Our target was an antibiotic biosynthesis monooxygenase from Actinomycetes, with this sequence: MIFIAVRFTVRSTERDNWLPAVEDFTVATRREPGNVFFDWSSSVENPDQFVLLEAFASAEAGAAHVQSEHFAAAMDRMADLVAETPEIINVEVPGEGWSRMAELQPRTS

We started from this 94-residue minibinder: SEVREFRRDLRRLERQYRRFEREFRRGEGDPLDPEFQREMLELRRSSYGLQFEASQPSQEVVRGNPELMREYRRLIRRIQELVREVQEARRRAQ

Predicted complex (target, then binder):
């Protein structure tokens, strides 16, 4: 599995436009057969920062993602909104996605 | 080897770039022509594919080769510049 984390710093004037602008990209990516997950989060400590956590089943699936029309369209759209080049971590990890954290169970029973 | 395979992919992208650049510079490519636009988008997508390949953990040996990385970075920069010029020419022609 290929695991990727991307940290975007968005221009302060465009912060509220970010999630609407990436909606089509997100929907299209989640429909790729090789996408395992594709999850946005906002930074609590910096409202201009968004983190994307994503995973692809294989290197081939990751290559298909970056070569897609929706990826190219997203790069064009994001270029108008970001304050700087995003930062990225890209690693290969064992496993097939999220697993349950055995150490923590909700209190209800 | 990973270096040999990456260099082959780099050369393939370079040939694609040179063909498209020549067409644009000669004025044979109309920036409003859908086929010309499709060729530009394919070049850009191919460059994204190579950038993703270079970023993979399995390509550490490739990233450790300074001459190869200089060639790679130069080609990516030239493609980005060419795509920007074509898009600007398209805006002016619209």

Every structure here, and every call on whether binding rose, fell or held steady, was computed rather than measured.

In the first round, the binder with Ser55Met was predicted to bind more tightly than the starting design. Ser55, on the binder's second helix, had made a hydrogen bond to the target's Asn90. Methionine gave that up and lay against both Ile88 and Asn90, so the added nonpolar contact probably outweighed the loss. This variant became the reference, the best design so far and the one on which the next mutations were made.

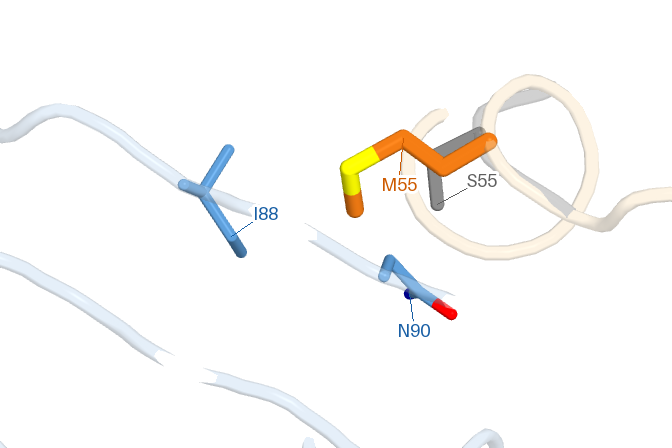
Ser55Met is shown beside the target's Ile88 and Asn90, with the old side chain in gray, the new one in orange and the target's residues in blue. The close-ups each come from a single predicted structure, whose polar contacts are dashed; the discussion ignores those that don't recur across predictions.

Round two brought Phe52Tyr + Gln87His, and the computed verdict was destabilizing for binding. Phe52, also on the second helix, had rested against the target's Ala59, Gly62, Ala63 and Val66, while Gln87, on the binder's fourth helix, only grazed the target's Asp76. The variant could not be placed reliably on the target. A hydroxyl may have suited that nonpolar patch poorly, but with two mutations at once, neither could take the blame alone.

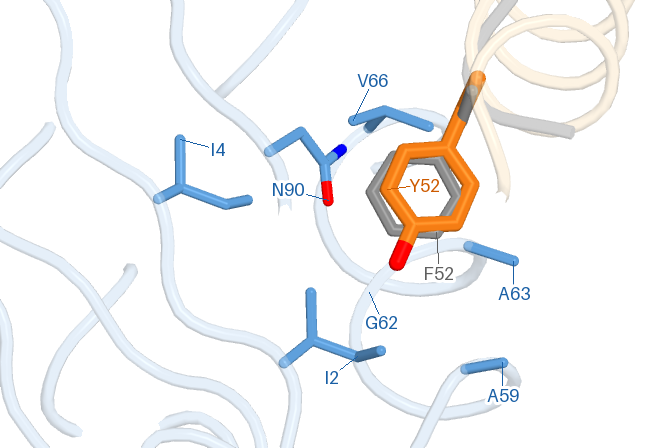
Phe52Tyr is shown among target residues including Ala59, Gly62, Ala63 and Val66.

Round three evaluated Met55Gln, which hurt predicted binding. Glutamine has about the reach of methionine but ends in a polar amide, a plausibly poorer neighbor for the target's Ile88. There was no dependable model of the complex to check that against, and Met55 stayed.

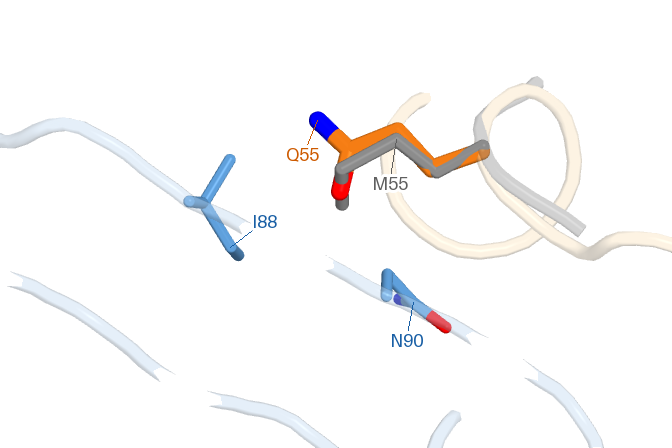
Met55Gln is shown with the target's Ile88 and Asn90.

In round four, the Phe52Trp variant's computed affinity improved over the reference. Tryptophan kept the contacts with the target's Gly62, Ala63 and Val66, reached Ile2 and Ile4 on a strand, and formed a hydrogen bond to the backbone of Ala59. Its larger ring system apparently filled the site better, and it offered an NH donor that phenylalanine lacks. Elsewhere, the binder's Arg44 gained a hydrogen bond to the backbone of target Ala72, and its Gln87 gained one to target Asp76, while its Pro57 lost touch with target Val91 and Glu92. Trp52 joined Met55 in the reference.

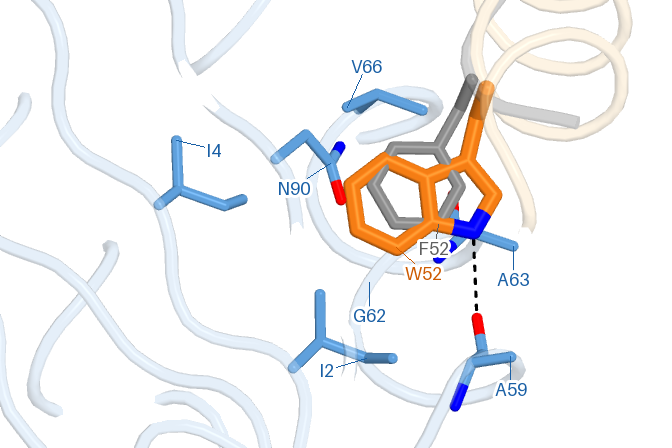
Phe52Trp is shown among target residues including Ile2, Ile4, Ala59, Gly62, Ala63 and Val66.

After Arg44Phe, in round five, the binder was expected to hold on far more loosely than the reference did. From the second helix, Arg44 had made a salt bridge with the target's Asp76, and had both touched Ala72 and bonded to its backbone. Phenylalanine could supply neither the charge nor the hydrogen bond, which probably explained why no convincing complex emerged.

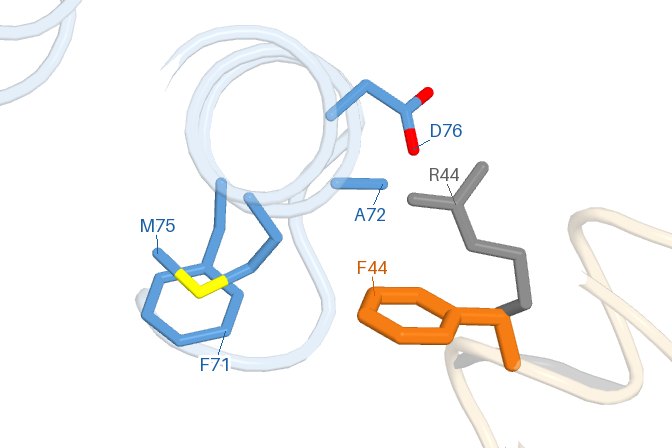
Arg44Phe is laid onto the earlier design's pose, near the target's Phe71, Ala72, Met75 and Asp76.

As far as predicted binding went, round six's Trp52Tyr was strongly detrimental. The variant's position on the target was uncertain, but tyrosine's smaller ring seemed unlikely to span the site from the target's Ile2 and Ile4 to Val66, and its hydroxyl would sit differently from tryptophan's NH. This time tyrosine had come alone, so the loss belonged to position 52.

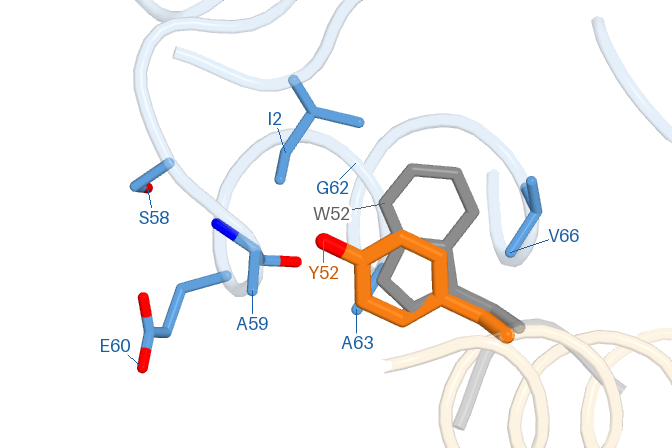
Trp52Tyr is laid onto the earlier design's pose, near target residues including Ile2, Ala59, Gly62, Ala63 and Val66.

With Arg44Leu, in round seven, the binder was predicted to bind much more loosely, and it found no well-defined placement. Leucine might still have offered some nonpolar surface to the target's Ala72, but it had nothing to pair with that residue's backbone or with the charge on Asp76.

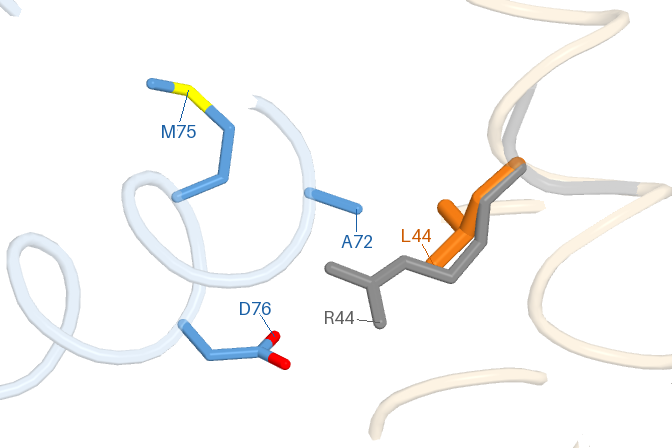
Arg44Leu is laid onto the earlier design's pose, beside the target's Ala72, Met75 and Asp76.

The mutation in round eight was Arg45Tyr, and the computed verdict was severely destabilizing for binding. Arg45, next along the binder's helix, had lain against the target's Gln67 and Glu69, with a hydrogen bond to the backbone of the former and a salt bridge to the latter. The variant gave no trustworthy structure. A stiff, neutral ring was presumably a poor substitute for a flexible, positive side chain there.

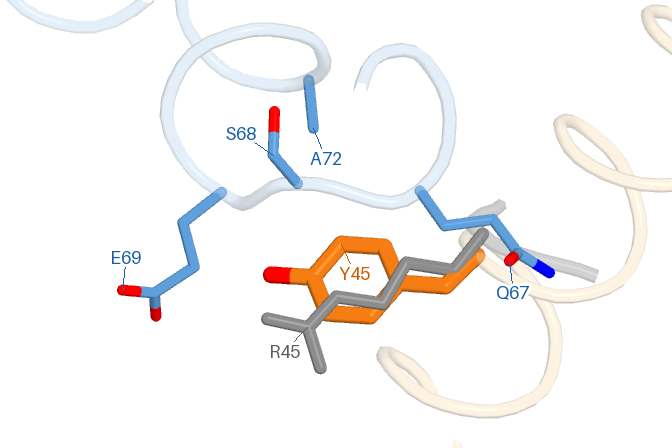
Arg45Tyr is shown with the target's Gln67, Ser68, Glu69 and Ala72.

Round nine evaluated Arg44Ala, which badly hurt predicted binding and left the binder's placement unresolved. Alanine suits a helix and is too small to crowd anything. That suggested the trouble at this position lay in losing arginine's bonds to the target's Ala72 and Asp76, more than in the bulk of its replacements.

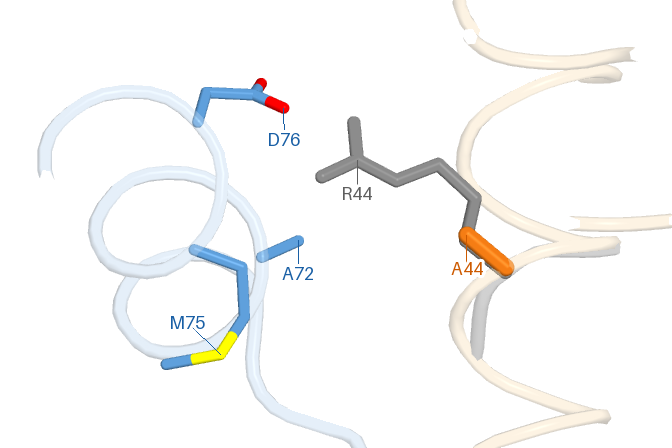
Arg44Ala is laid onto the earlier design's pose, with the target's Ala72, Met75 and Asp76.

In round ten, the Arg44His variant's computed affinity declined steeply relative to the reference, again without a reliable complex. Histidine can donate a hydrogen bond, but it is shorter than arginine and mostly uncharged at neutral pH, so it probably could not sustain the salt bridge to the target's Asp76.

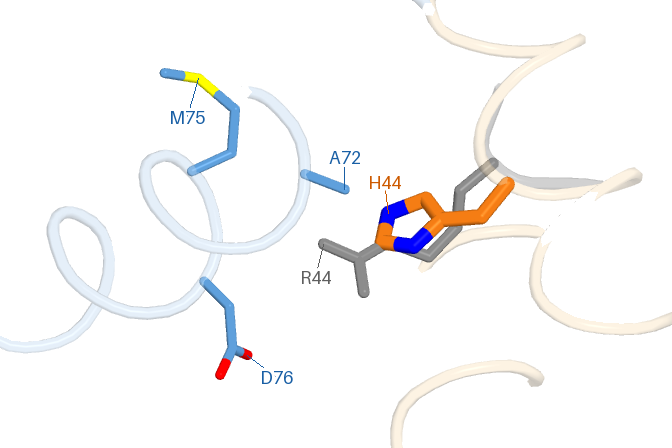
Arg44His is shown beside the target's Ala72, Met75 and Asp76.

After Arg45Lys, in round eleven, the binder was predicted to hold on more tightly than the reference did. Lysine kept the contacts with the target's Gln67 and Glu69, salt bridge included, but dropped the hydrogen bond to Gln67's backbone. Keeping a flexible, positive side chain may have been why it was tolerated where tyrosine was not, though the contacts did not explain why it did better than arginine. Lys45 was carried forward.

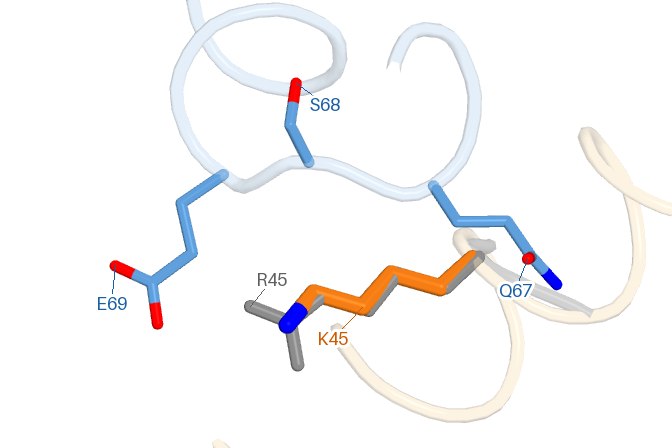
Arg45Lys is shown with the target's Gln67, Ser68 and Glu69.

For modelled binding, round twelve's Arg44Gln was highly detrimental. In the reference, Arg44 still bonded to the backbone of the target's Ala72 and paired with Asp76, whereas the glutamine variant had no clear way of sitting on the target. Being polar and flexible was apparently not enough without arginine's length and charge.

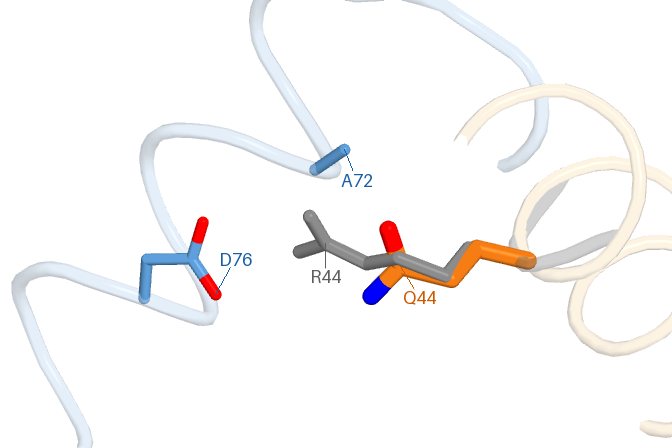
Arg44Gln is laid onto the earlier design's pose, next to the target's Ala72 and Asp76.

With Lys45Arg + Gln87Asp, in round thirteen, the binder was predicted to bind more loosely. Arginine regained its hydrogen bond to the backbone of the target's Gln67, but the salt bridge to Glu69 was gone. At binder position 87, a hydrogen bond to the target's Asp76 gave way to two negative charges sitting close together. Repulsion was a likely cost, but arginine had already ranked below lysine, so both mutations may have contributed. Neither was kept.

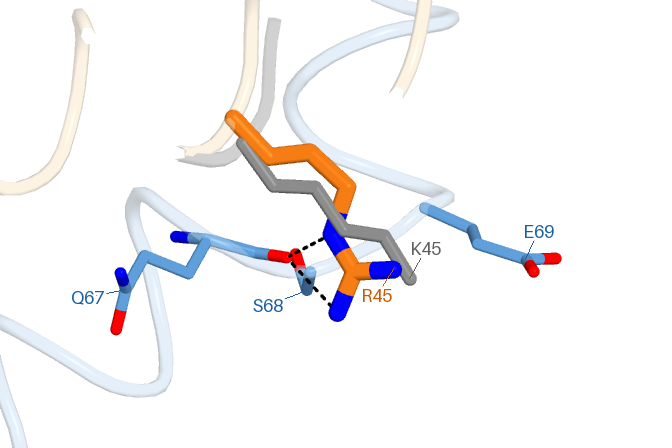
Lys45Arg is shown beside the target's Gln67, Ser68 and Glu69.

Round fourteen brought Leu41Phe + Met55Ser, and the computed verdict was stabilizing for binding. Leu41, on the binder's second helix, had touched only the target's Glu69, while phenylalanine spread across Ser68, Glu69 and Ala72. The binder's Met55 was by now scarcely brushing target Ile88 and Asn90, and the return to serine restored the hydrogen bond to Asn90. Meanwhile, the binder's Lys45 lost its contact and salt bridge with Glu69.

Serine had ranked below methionine in round one. Perhaps methionine's advantage had faded along with its contacts, or perhaps the new ring more than paid for its removal; the pair could not tell us which. Both mutations entered the reference.

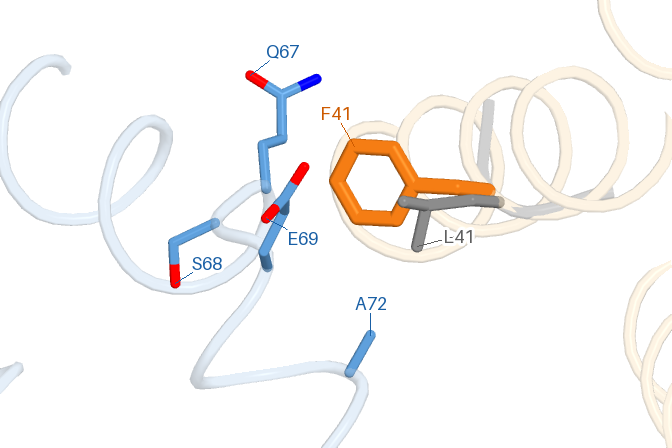
Leu41Phe is shown with the target's Gln67, Ser68, Glu69 and Ala72.

Round fifteen evaluated Tyr48Phe, which neither helped nor hurt predicted binding appreciably. From the middle of the binder's second helix, either ring nestled against the target's Val66, Phe71, Ala72 and Met75. On that hydrophobic surface the ring seemed to do the work, with little help from the hydroxyl. The reference kept Tyr48.

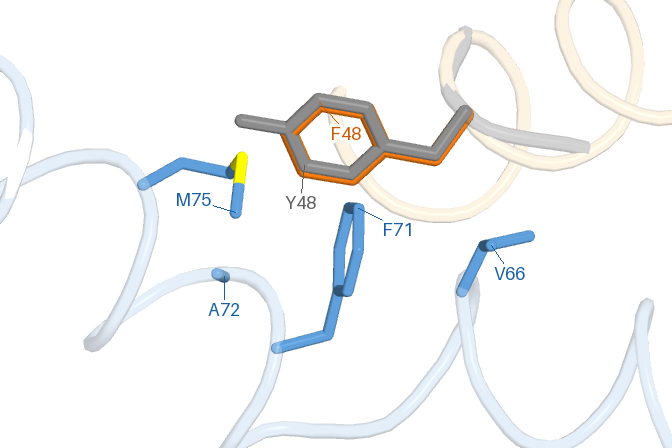
Tyr48Phe is shown among the target's Val66, Phe71, Ala72 and Met75.

In round sixteen, the computed affinity of Tyr48Val + Gln87Met fell far below the reference, and no credible complex was obtained. Valine was probably too short to cover the hydrophobic patch beneath the binder's Tyr48, and it is also less at home in a helix. Methionine could not replace Gln87's hydrogen bond to the target's Asp76. How the damage divided between them remained open.

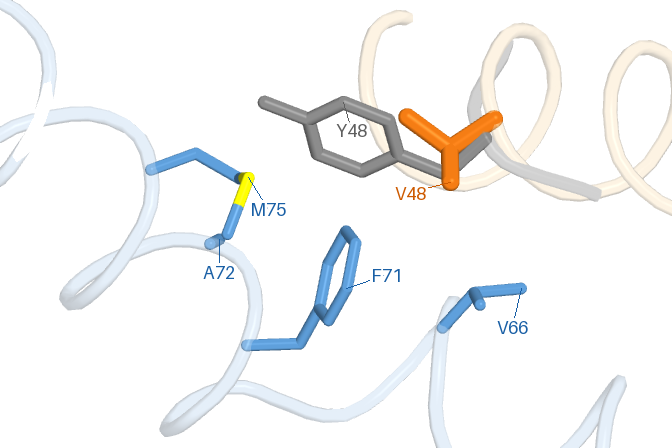
Tyr48Val is shown with the target's Val66, Phe71, Ala72 and Met75.

After Gln56Arg + Gln87Asn, in round seventeen, the binder was expected to hold on about as tightly as the reference did. Gln56, in a binder loop, had only skimmed the target's Ile2, Ala59 and Asn90, and arginine settled against Ala59. The shorter asparagine at position 87 lost the hydrogen bond to the target's Asp76 and hardly reached it. A gain may have offset a loss, or neither may have mattered much. The reference was unchanged.

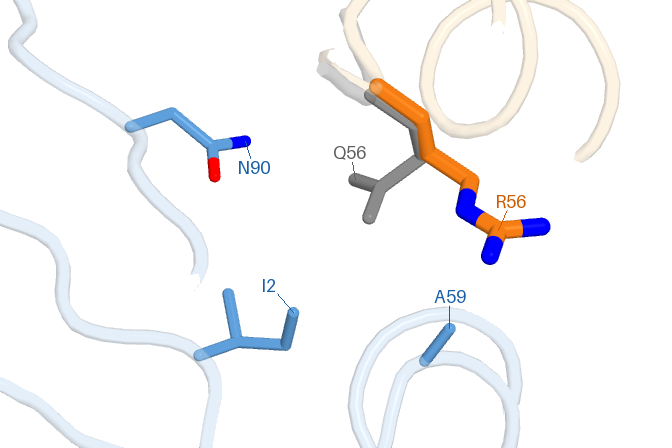
Gln56Arg is shown near the target's Ile2, Ala59 and Asn90.

The best design overall was therefore the one from round fourteen. It differed from the start by Leu41Phe + Arg45Lys + Phe52Trp, ranked far above it in predicted binding, and had a confidently modelled interface. Its sequence was: SEVREFRRDLRRLERQYRRFEREFRRGEGDPLDPEFQREMFELRKSSYGLQWEASQPSQEVVRGNPELMREYRRLIRRIQELVREVQEARRRAQ

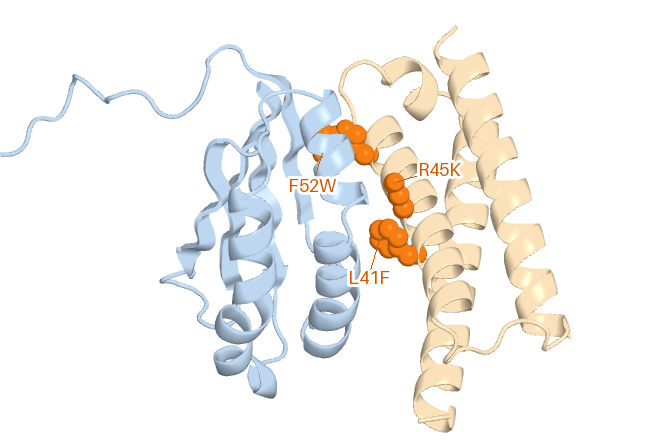
The whole final complex is shown with the target in pale blue, the binder in pale orange and the side chains that differ from the start as orange spheres.

So what did this target want? The predictions favored an interface carried mostly by the binder's second helix. The clearest preference was for arginine at 44, bridging the target's Asp76 and the backbone of Ala72, since every replacement tried there fared far worse. They favored tryptophan at 52, reaching from the target's helix at Ala59 to Val66 across to Ile2 and Ile4, and either tyrosine or phenylalanine at 48, over the hydrophobic patch around the target's Phe71 and Met75. At 45 they preferred lysine to arginine.

Support was less direct for phenylalanine at binder position 41 and for glutamine at 87, on the fourth helix, because those positions only ever changed alongside another. Position 55 accommodated methionine for nonpolar contact or serine for a hydrogen bond. The predictions argued against tyrosine at 45 or 52 and against glutamine at 55, and, more tentatively, against a small side chain at 48 or a negative charge facing the target's Asp76.